Shaping a minibinder against an ASCH domain protein

The surface this binder covers, on an ASCH domain-containing protein from Planomonospora, is mostly loops, with some helix and a little strand. It mixes charged side chains, nonpolar side chains and exposed backbone.

Target sequence: MRYPALMQQAKMITVKQPWAWAIIHGDPEKPHGRKDIENRSWDPRYTGTLLIHAGKSTDQRGYDKLAELGIPAPYDLEFGVILGSVELVDVVRGHPSPWANPHTRNWVLTEPTPATRLLEVRGNQGLLAPPPDWRRAFTDTDPETKTIFDLLASPIRAPRHVFK

The binder has 64 residues, with an opening loop and two helices.

Starting sequence: VRERERSGSPEDRRRADELLARMDAEGDDAGESPLARYRREARALHALNQELYRRREARDARRQ

Folding the sequences together gives this model.
Amino acid sequence: MRYPALMQQAKMITVKQPWAWAIIHGDPEKPHGRKDIENRSWDPRYTGTLLIHAGKSTDQRGYDKLAELGIPAPYDLEFGVILGSVELVDVVRGHPSPWANPHTRNWVLTEPTPATRLLEVRGNQGLLAPPPDWRRAFTDTDPETKTIFDLLASPIRAPRHVFK
Amino acid sequence: VRERERSGSPEDRRRADELLARMDAEGDDAGESPLARYRREARALHALNQELYRRREARDARRQ
């Protein structure tokens, strides 16, 4: 139980905002309110822990997608940091998620976990080896007690809901 | 790897909330549809996010 996180390997990808925010945070109260598909033209040849690095660039099409899905736009984005992790569990085509692009491979993402400490990392293309100390992004949280209220009171704020 | 402070200071949040409250009021006065409201506010938040990031980056550069 306690040791799997210390022994796990991880890969990392750089994702433009607001897509990276949508993967890790999104609107958890809405069906498909988190981006559960990463659309890439290539096969990562990997399943397992995938760190989501928020790049310094912005993709405006992400806001169009958030509007389409009725997800509130964020106003406290992070750039150039490991934002959190997911589990990459499958790579398919034609996934039914509203986040899926039918013309690309669909990387199926689960278990979004926000980073509790923001590590400044340079991004790059492709599937990356994370910095050796990447676990620091997740280990400052007091592991002794966690409740649903502790999880809801995370220092990572939910975005303001602006769509009615 | 260097650790960075979180964005979204109390001042930054207050600025965003004030901006959105004003835009909500303007939209209410104009009879703005929910989708038009979303698009207009999302553009404003996008610009604010980028401005705040640029200011933090410039501040960090001066500390070096």
């Amino acid at each position: 139980m306690r040791y799997p996180a210390l022994m796990q390997q991880a890969k990392m990808i750089t994702v433009k905002q607001p897509w990276a925010w949508a993967i890790i945070h999104g609107d958890p109260e809405k069906p498909h309110g988190r981006k559960d598909i990463e659309n890439r033209s290539w096969d990562p040849r990997y399943t397992g822990t995938l760190l989501i690095h928020a790049g310094k660039s912005t993709d405006q099409r992400g806001y169009d997608k958030l509007a389409e899905l009725g997800i509130p736009a964020p106003y406290d984005l992070e750039f150039g940091v490991i934002l959190g992790s997911v589990e990459l569990v499958d790579v398919v085509r034609g996934h039914p998620s509203p986040w899926a692009n039918p013309h690309t491979r669909n990387w199926v993402l689960t278990e979004p976990t926000p980073a509790t400490r923001l590590l400044e990392v340079r991004g790059n293309q492709g599937l990356l080896a994370p910095p050796p100390d990447w676990r620091r992004a997740f280990t400052d949280t007091d592991p002794e007690t966690k409740t649903i209220f502790d999880l809801l009171a995370s220092p990572i704020r939910a975005p303001r809901h602006v769509f009615k | 790897v260097r650790e960075r402070e979180r964005s979204g200071s109390p001042e930054d949040r207050r600025r965003a909330d004030e901006l959105l409250a004003r835009m909500d009021a303007e939209g209410d006065d104009a009879g703005e549809s929910p989708l038009a409201r979303y698009r207009r506010e999302a553009r404003a938040l996008h610009a604010l996010n980028q401005e705040l990031y640029r200011r933090r980056e410039a501040r960090d550069a001066r500390r070096q």

All structures and effects described here are a model's predictions, plausible but untested by experiment.

At the start, the binder's opening loop runs along target R117 to E120, its first helix touches target Y75, and its second helix lies across the target region from K56 to F79. Each design mutates the current lead, the best binder so far. Residues belong to the binder unless marked as the target's.

What happens with R to H at position 13 and A to V at position 21, both in the first helix?

Result: The design is predicted to bind far worse and is set aside. In the current lead, R13 rests against target Y75 and A21 grazes target R160. The variant has no reliable placement. Histidine may cover the tyrosine less well, or branched valine may suit the helix poorly.

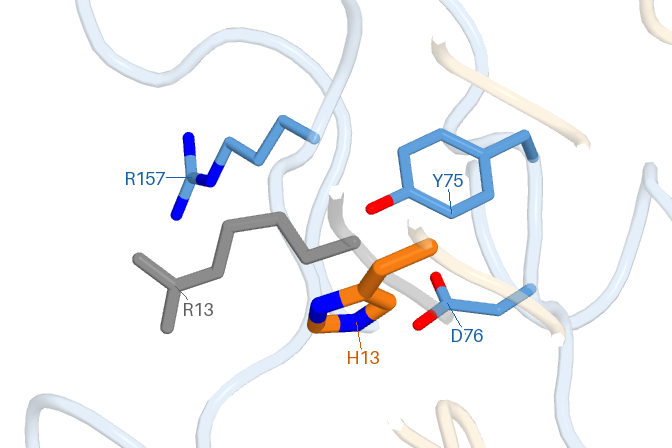
R to H at position 13 near target Y75 and D76, with the old side chain gray, the new one orange and target residues blue. Throughout, dashed lines are the polar contacts of just the one model drawn; the discussion ignores those that don't recur across predictions.

How does the binder take E to Q at loop position 3 with Y to F at position 38, in the second helix?

Result: Predicted affinity decreases, so neither mutation is kept. Q3 still touches target R117 but lacks the charge for a salt bridge. F38, with no hydroxyl, loses the hydrogen bond to the backbone of target I71, and trades target L66, V162 and F163 for G70 and P72. These contacts do not reveal which mutation is responsible.

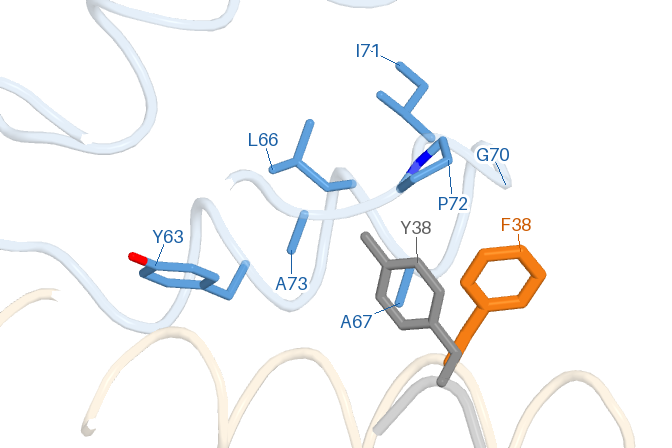
Y to F at position 38, with target L66, A67, G70, I71 and P72.

What does P to W at position 34, early in the second helix, do?

Result: It is predicted to destabilize the complex greatly and is dropped. P34 only brushes target F163, and the variant has no dependable pose. The large ring may not fit, or proline may help shape the start of the helix.

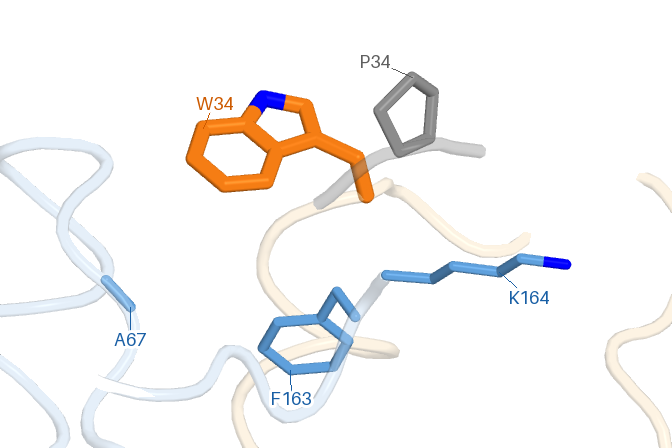
P to W at position 34, with target A67, F163 and K164.

What follows from R to E at position 6, Y to F at position 38 and N to E at position 49?

Result: Predicted affinity decreases sharply, and the current lead stands. Beforehand, all three side chains hydrogen-bond to target backbone: R6 to target A115 and T116, Y38 to target I71, and N49 to target P74, D76 and L77. The variant cannot be placed with confidence. Glutamate cannot donate hydrogen bonds to backbone carbonyls, which may be part of the cause.

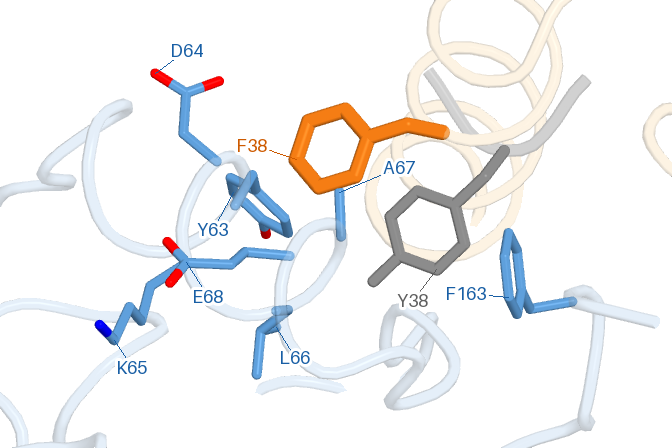
Y to F at position 38, laid onto the earlier pose near target Y63, L66 and A67.

Does L to Q at position 35, in the second helix, matter?

Result: The mutation is predicted to be harmful and is not kept. Neither side chain touches the target steadily. Elsewhere, S7 loses its bond to the backbone of target D76 and Y38 leaves target L66, so the effect is probably indirect.

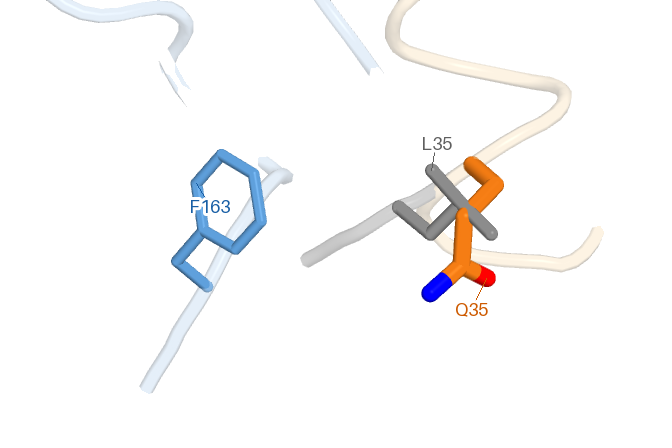
L to Q at position 35, with target F163.

In the opening loop, what comes of R to K at position 2 and R to N at position 4?

Result: The pair is predicted to bind far worse and is discarded, with no trustworthy pose to inspect. In the current lead, both arginines form salt bridges with target E120, and R4 also bonds to the backbone of target F79. Lysine keeps the charge while asparagine loses both charge and reach, making position 4 the likelier, though unproven, cause.

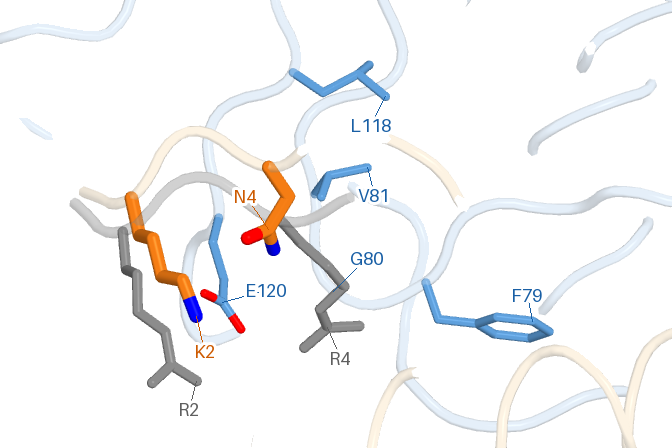
R to N at position 4 and R to K at position 2, with target F79, L118 and E120.

What about R to H at position 56, late in the second helix?

Result: It is predicted to be harmless but brings no clear gain, so the current lead stays. R56 skims target L77 and E78, and H56 makes no lasting contact, suggesting a peripheral position. Meanwhile, R4 switches its salt bridge from target E120 to target E78.

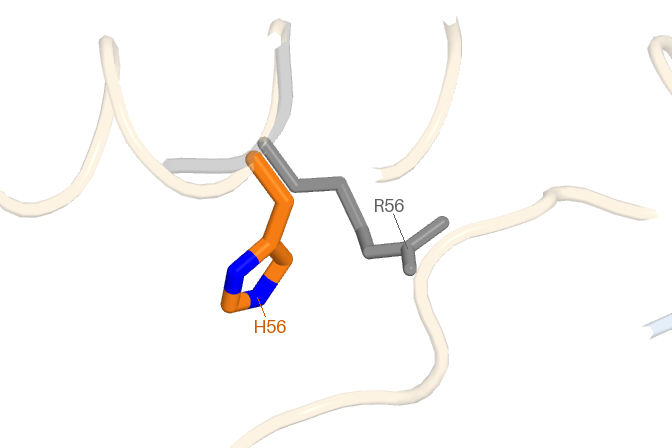
R to H at position 56, with the old binder laid onto the new pose and no target residue near enough to draw.

How do E to I at position 3 and Y to K at position 53 fare together?

Result: Predicted affinity increases, and this design becomes the current lead. I3 gives up the salt bridge with target R117 but lies against target R117, L119 and R136, where leucine and the arginines' carbon stems plausibly welcome a nonpolar group. In the second helix, K53 keeps the contacts with target K56 and F79 and adds a hydrogen bond to the backbone of target K56. Either mutation could supply the gain.

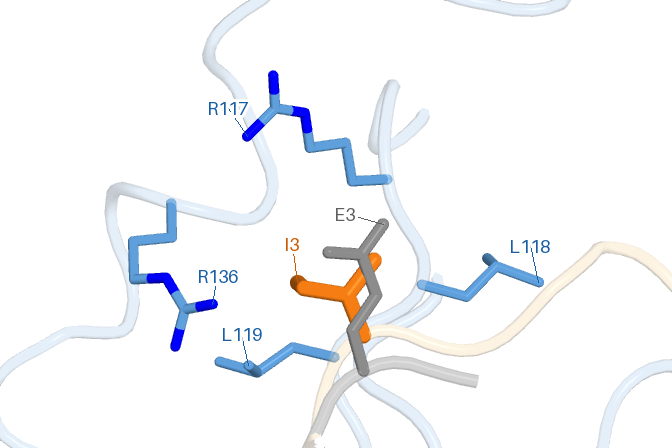
E to I at position 3, with target R117, L119 and R136.

What is the effect of E to I at position 41, in the second helix?

Result: The mutation is predicted to be very harmful, so E41 stays. The glutamate hydrogen-bonds to target H161, which isoleucine's side chain cannot do. That loss, or a branched residue unsettling the helix, may explain why no convincing pose emerges.

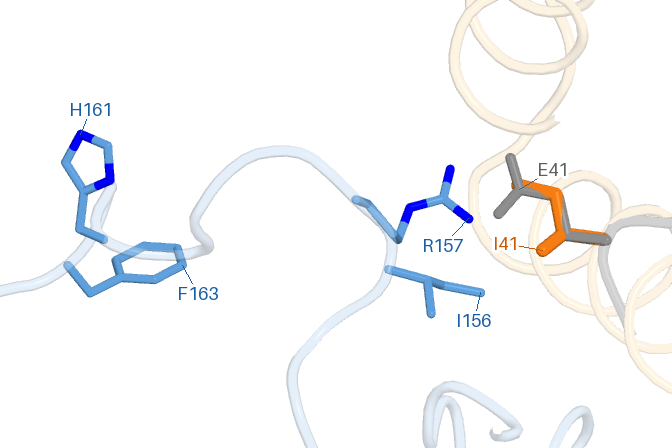
E to I at position 41, with target H161 and F163.

Where does Y to A at position 38 take the binder?

Result: It is predicted to bind better, and A38 joins the current lead. Y38 spreads over target A67, G70, I71, P72 and F163 and bonds to the backbone of target G70. Alanine keeps only target A67. Around target Y75, D12 gains contact while L45 and L48 lose it. The contacts do not readily explain the gain; perhaps a small residue lets the helix settle more comfortably.

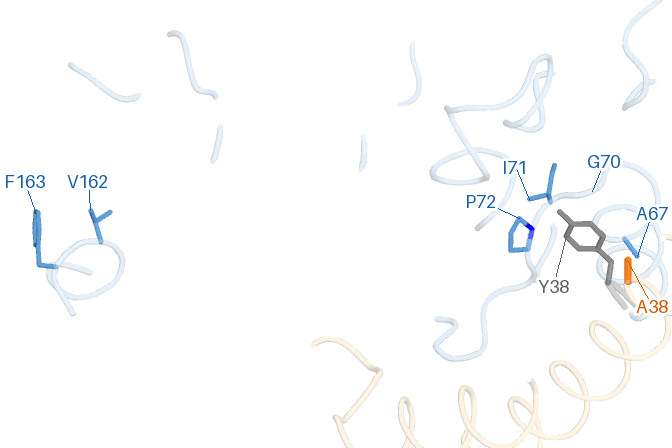
Y to A at position 38, with target A67, G70, I71, P72 and F163.

Midway along the second helix, what does L to M at position 45 change?

Result: The mutation is predicted to stabilize the complex and is carried forward. Leucine touches target A73, whereas methionine reaches target Y75 as well. L48 and L52 also come against that ring, although R13 leaves it. The longer, flexible side chain seems to complete a nonpolar patch around the tyrosine.

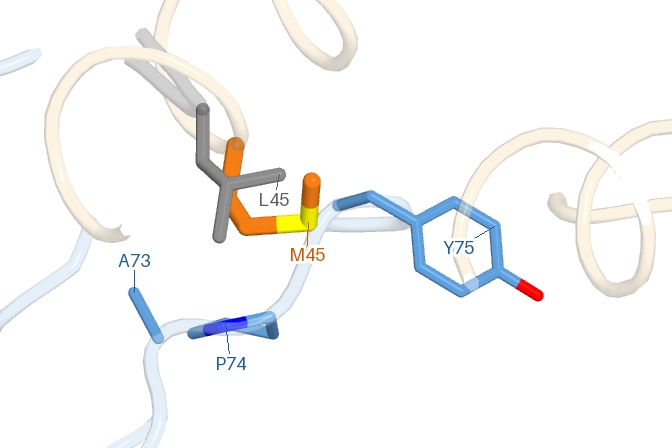
L to M at position 45, with target A73, P74 and Y75.

A turn further on, how do N to H at position 49 and Q to Y at position 50 play out?

Result: The design is predicted to bind worse and is left behind. N49 lies against target Y75, L77 and F79 and bonds to the backbone of target L77. H49 bonds instead to target Y63 and the backbone of target P74, leaving target Y75 and F79. Position 50 hardly meets target T58 either way, so the rearrangement at 49 is the more plausible cause.

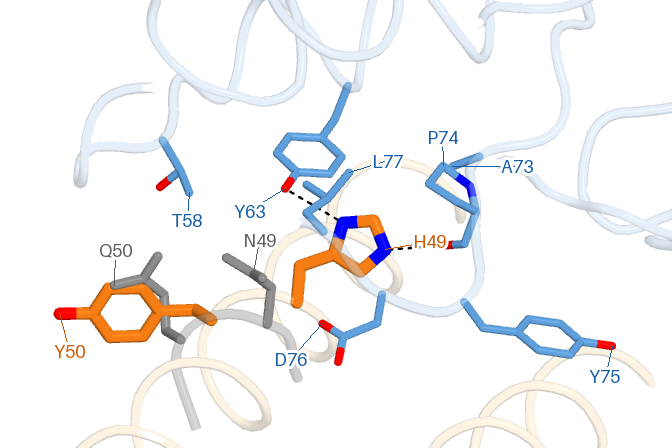
N to H at position 49 and Q to Y at position 50 near target T58, Y63 and L77, with the old binder laid onto the new pose.

What do R to W at position 4 and M to Q at position 45 bring?

Result: They are predicted to destabilize the complex severely, and neither is kept. No credible pose remains. Tryptophan cannot reproduce R4's salt bridge with target E120, and polar glutamine may suit target A73 and Y75 less well than methionine. Either could account for the drop.

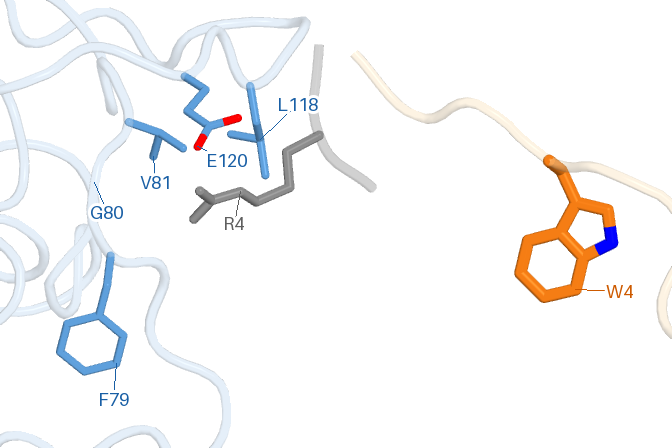
R to W at position 4, laid onto the earlier pose near target F79, V81 and E120.

Does L to F at position 48, in the second helix, make a difference?

Result: Predicted affinity is about unchanged, and L48 stays. Both side chains lean on target Y75, so an aromatic ring appears to add little. Other changes may cancel: R2 gains a salt bridge with target E120, for example, while K53 loses its bond to the backbone of target K56.

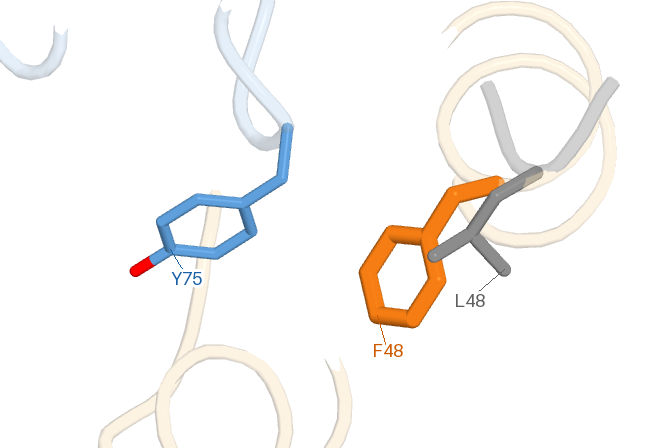
L to F at position 48, with target Y75.

How does the loop respond to R to W at position 4, R to T at position 6 and S to Y at position 7?

Result: Predicted affinity decreases steeply, and the current lead is retained. The binder shifts, and W4 meets target F149 in place of target F79, V81, L118 and E120. T6 has no stable contact, and Y7 loses serine's hydrogen bonds to target E78. R2 also loses its backbone pairing with target E120, suggesting that the mutations together dislodge the loop.

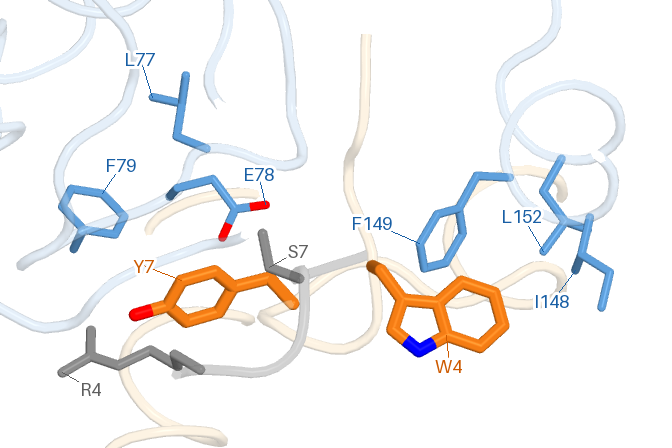
R to W at position 4 and S to Y at position 7 near target E78, F79 and F149, with the old binder laid onto the new pose.

What happens with R to P at position 6, G to A at position 8 and L to I at position 52?

Result: The combination is predicted to be helpful and becomes the current lead. P6 stays against target L118 but gives up arginine's bonds to the backbone of target A115 and T116. A8 settles on target D76, which glycine only grazes, while I52 draws back from target Y75. R4 adds a salt bridge with target E78. Proline and alanine may stiffen the loop in its bound shape, though no mutation is tested alone.

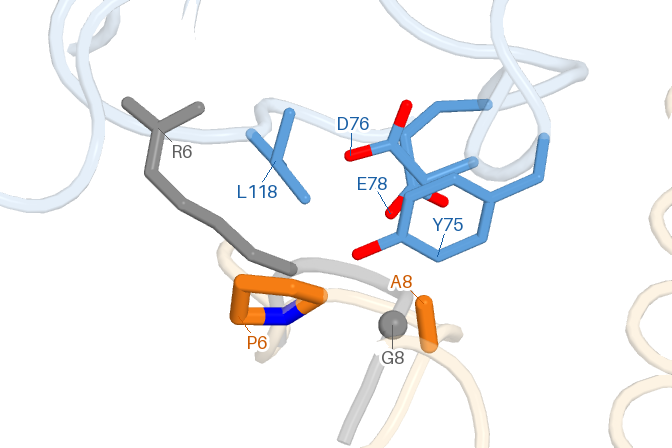
R to P at position 6 and G to A at position 8 near target D76, E78 and L118, with the old binder laid onto the new pose.

This design is the best overall and is predicted to bind far better than the start. It carries I3, P6, A8, A38, M45, I52 and K53.

Final sequence: VRIREPSASPEDRRRADELLARMDAEGDDAGESPLARARREARAMHALNQEIKRRREARDARRQ

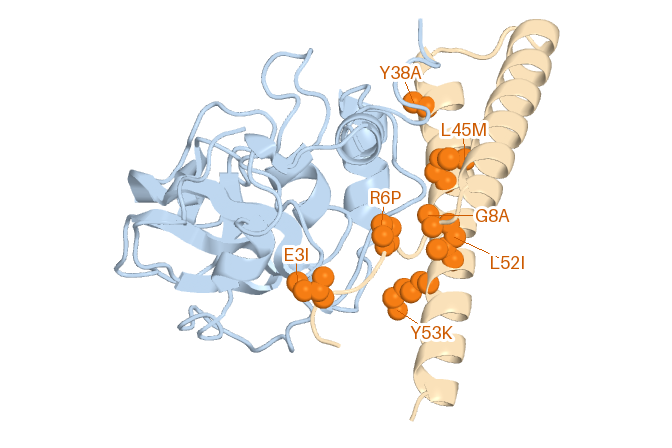
The final complex, with the target pale blue, the binder pale orange and side chains that differ from the start as orange spheres.

For this target, the predictions favor a loop that pairs its backbone with target L118 and E120. They favor arginine at position 4 to reach target E78 and E120, and a small hydrogen-bonding serine at 7 for target E78. Nonpolar I3, rigid P6 and small A8 fit here, though each arrives with other mutations.

Along the second helix, the predictions favor alanine at 38 against target A67, flexible nonpolar methionine at 45 over target A73 and Y75, and asparagine at 49 to bond with target backbone. H46 and K53 add hydrogen bonds to target Q60 and K56, while R13, A16 and a leucine or phenylalanine at 48 surround target Y75. The predictions argue against tryptophan at 34, glutamine at 35 and isoleucine at 41, and, on the evidence of combined mutations only, against replacing R4 or N49.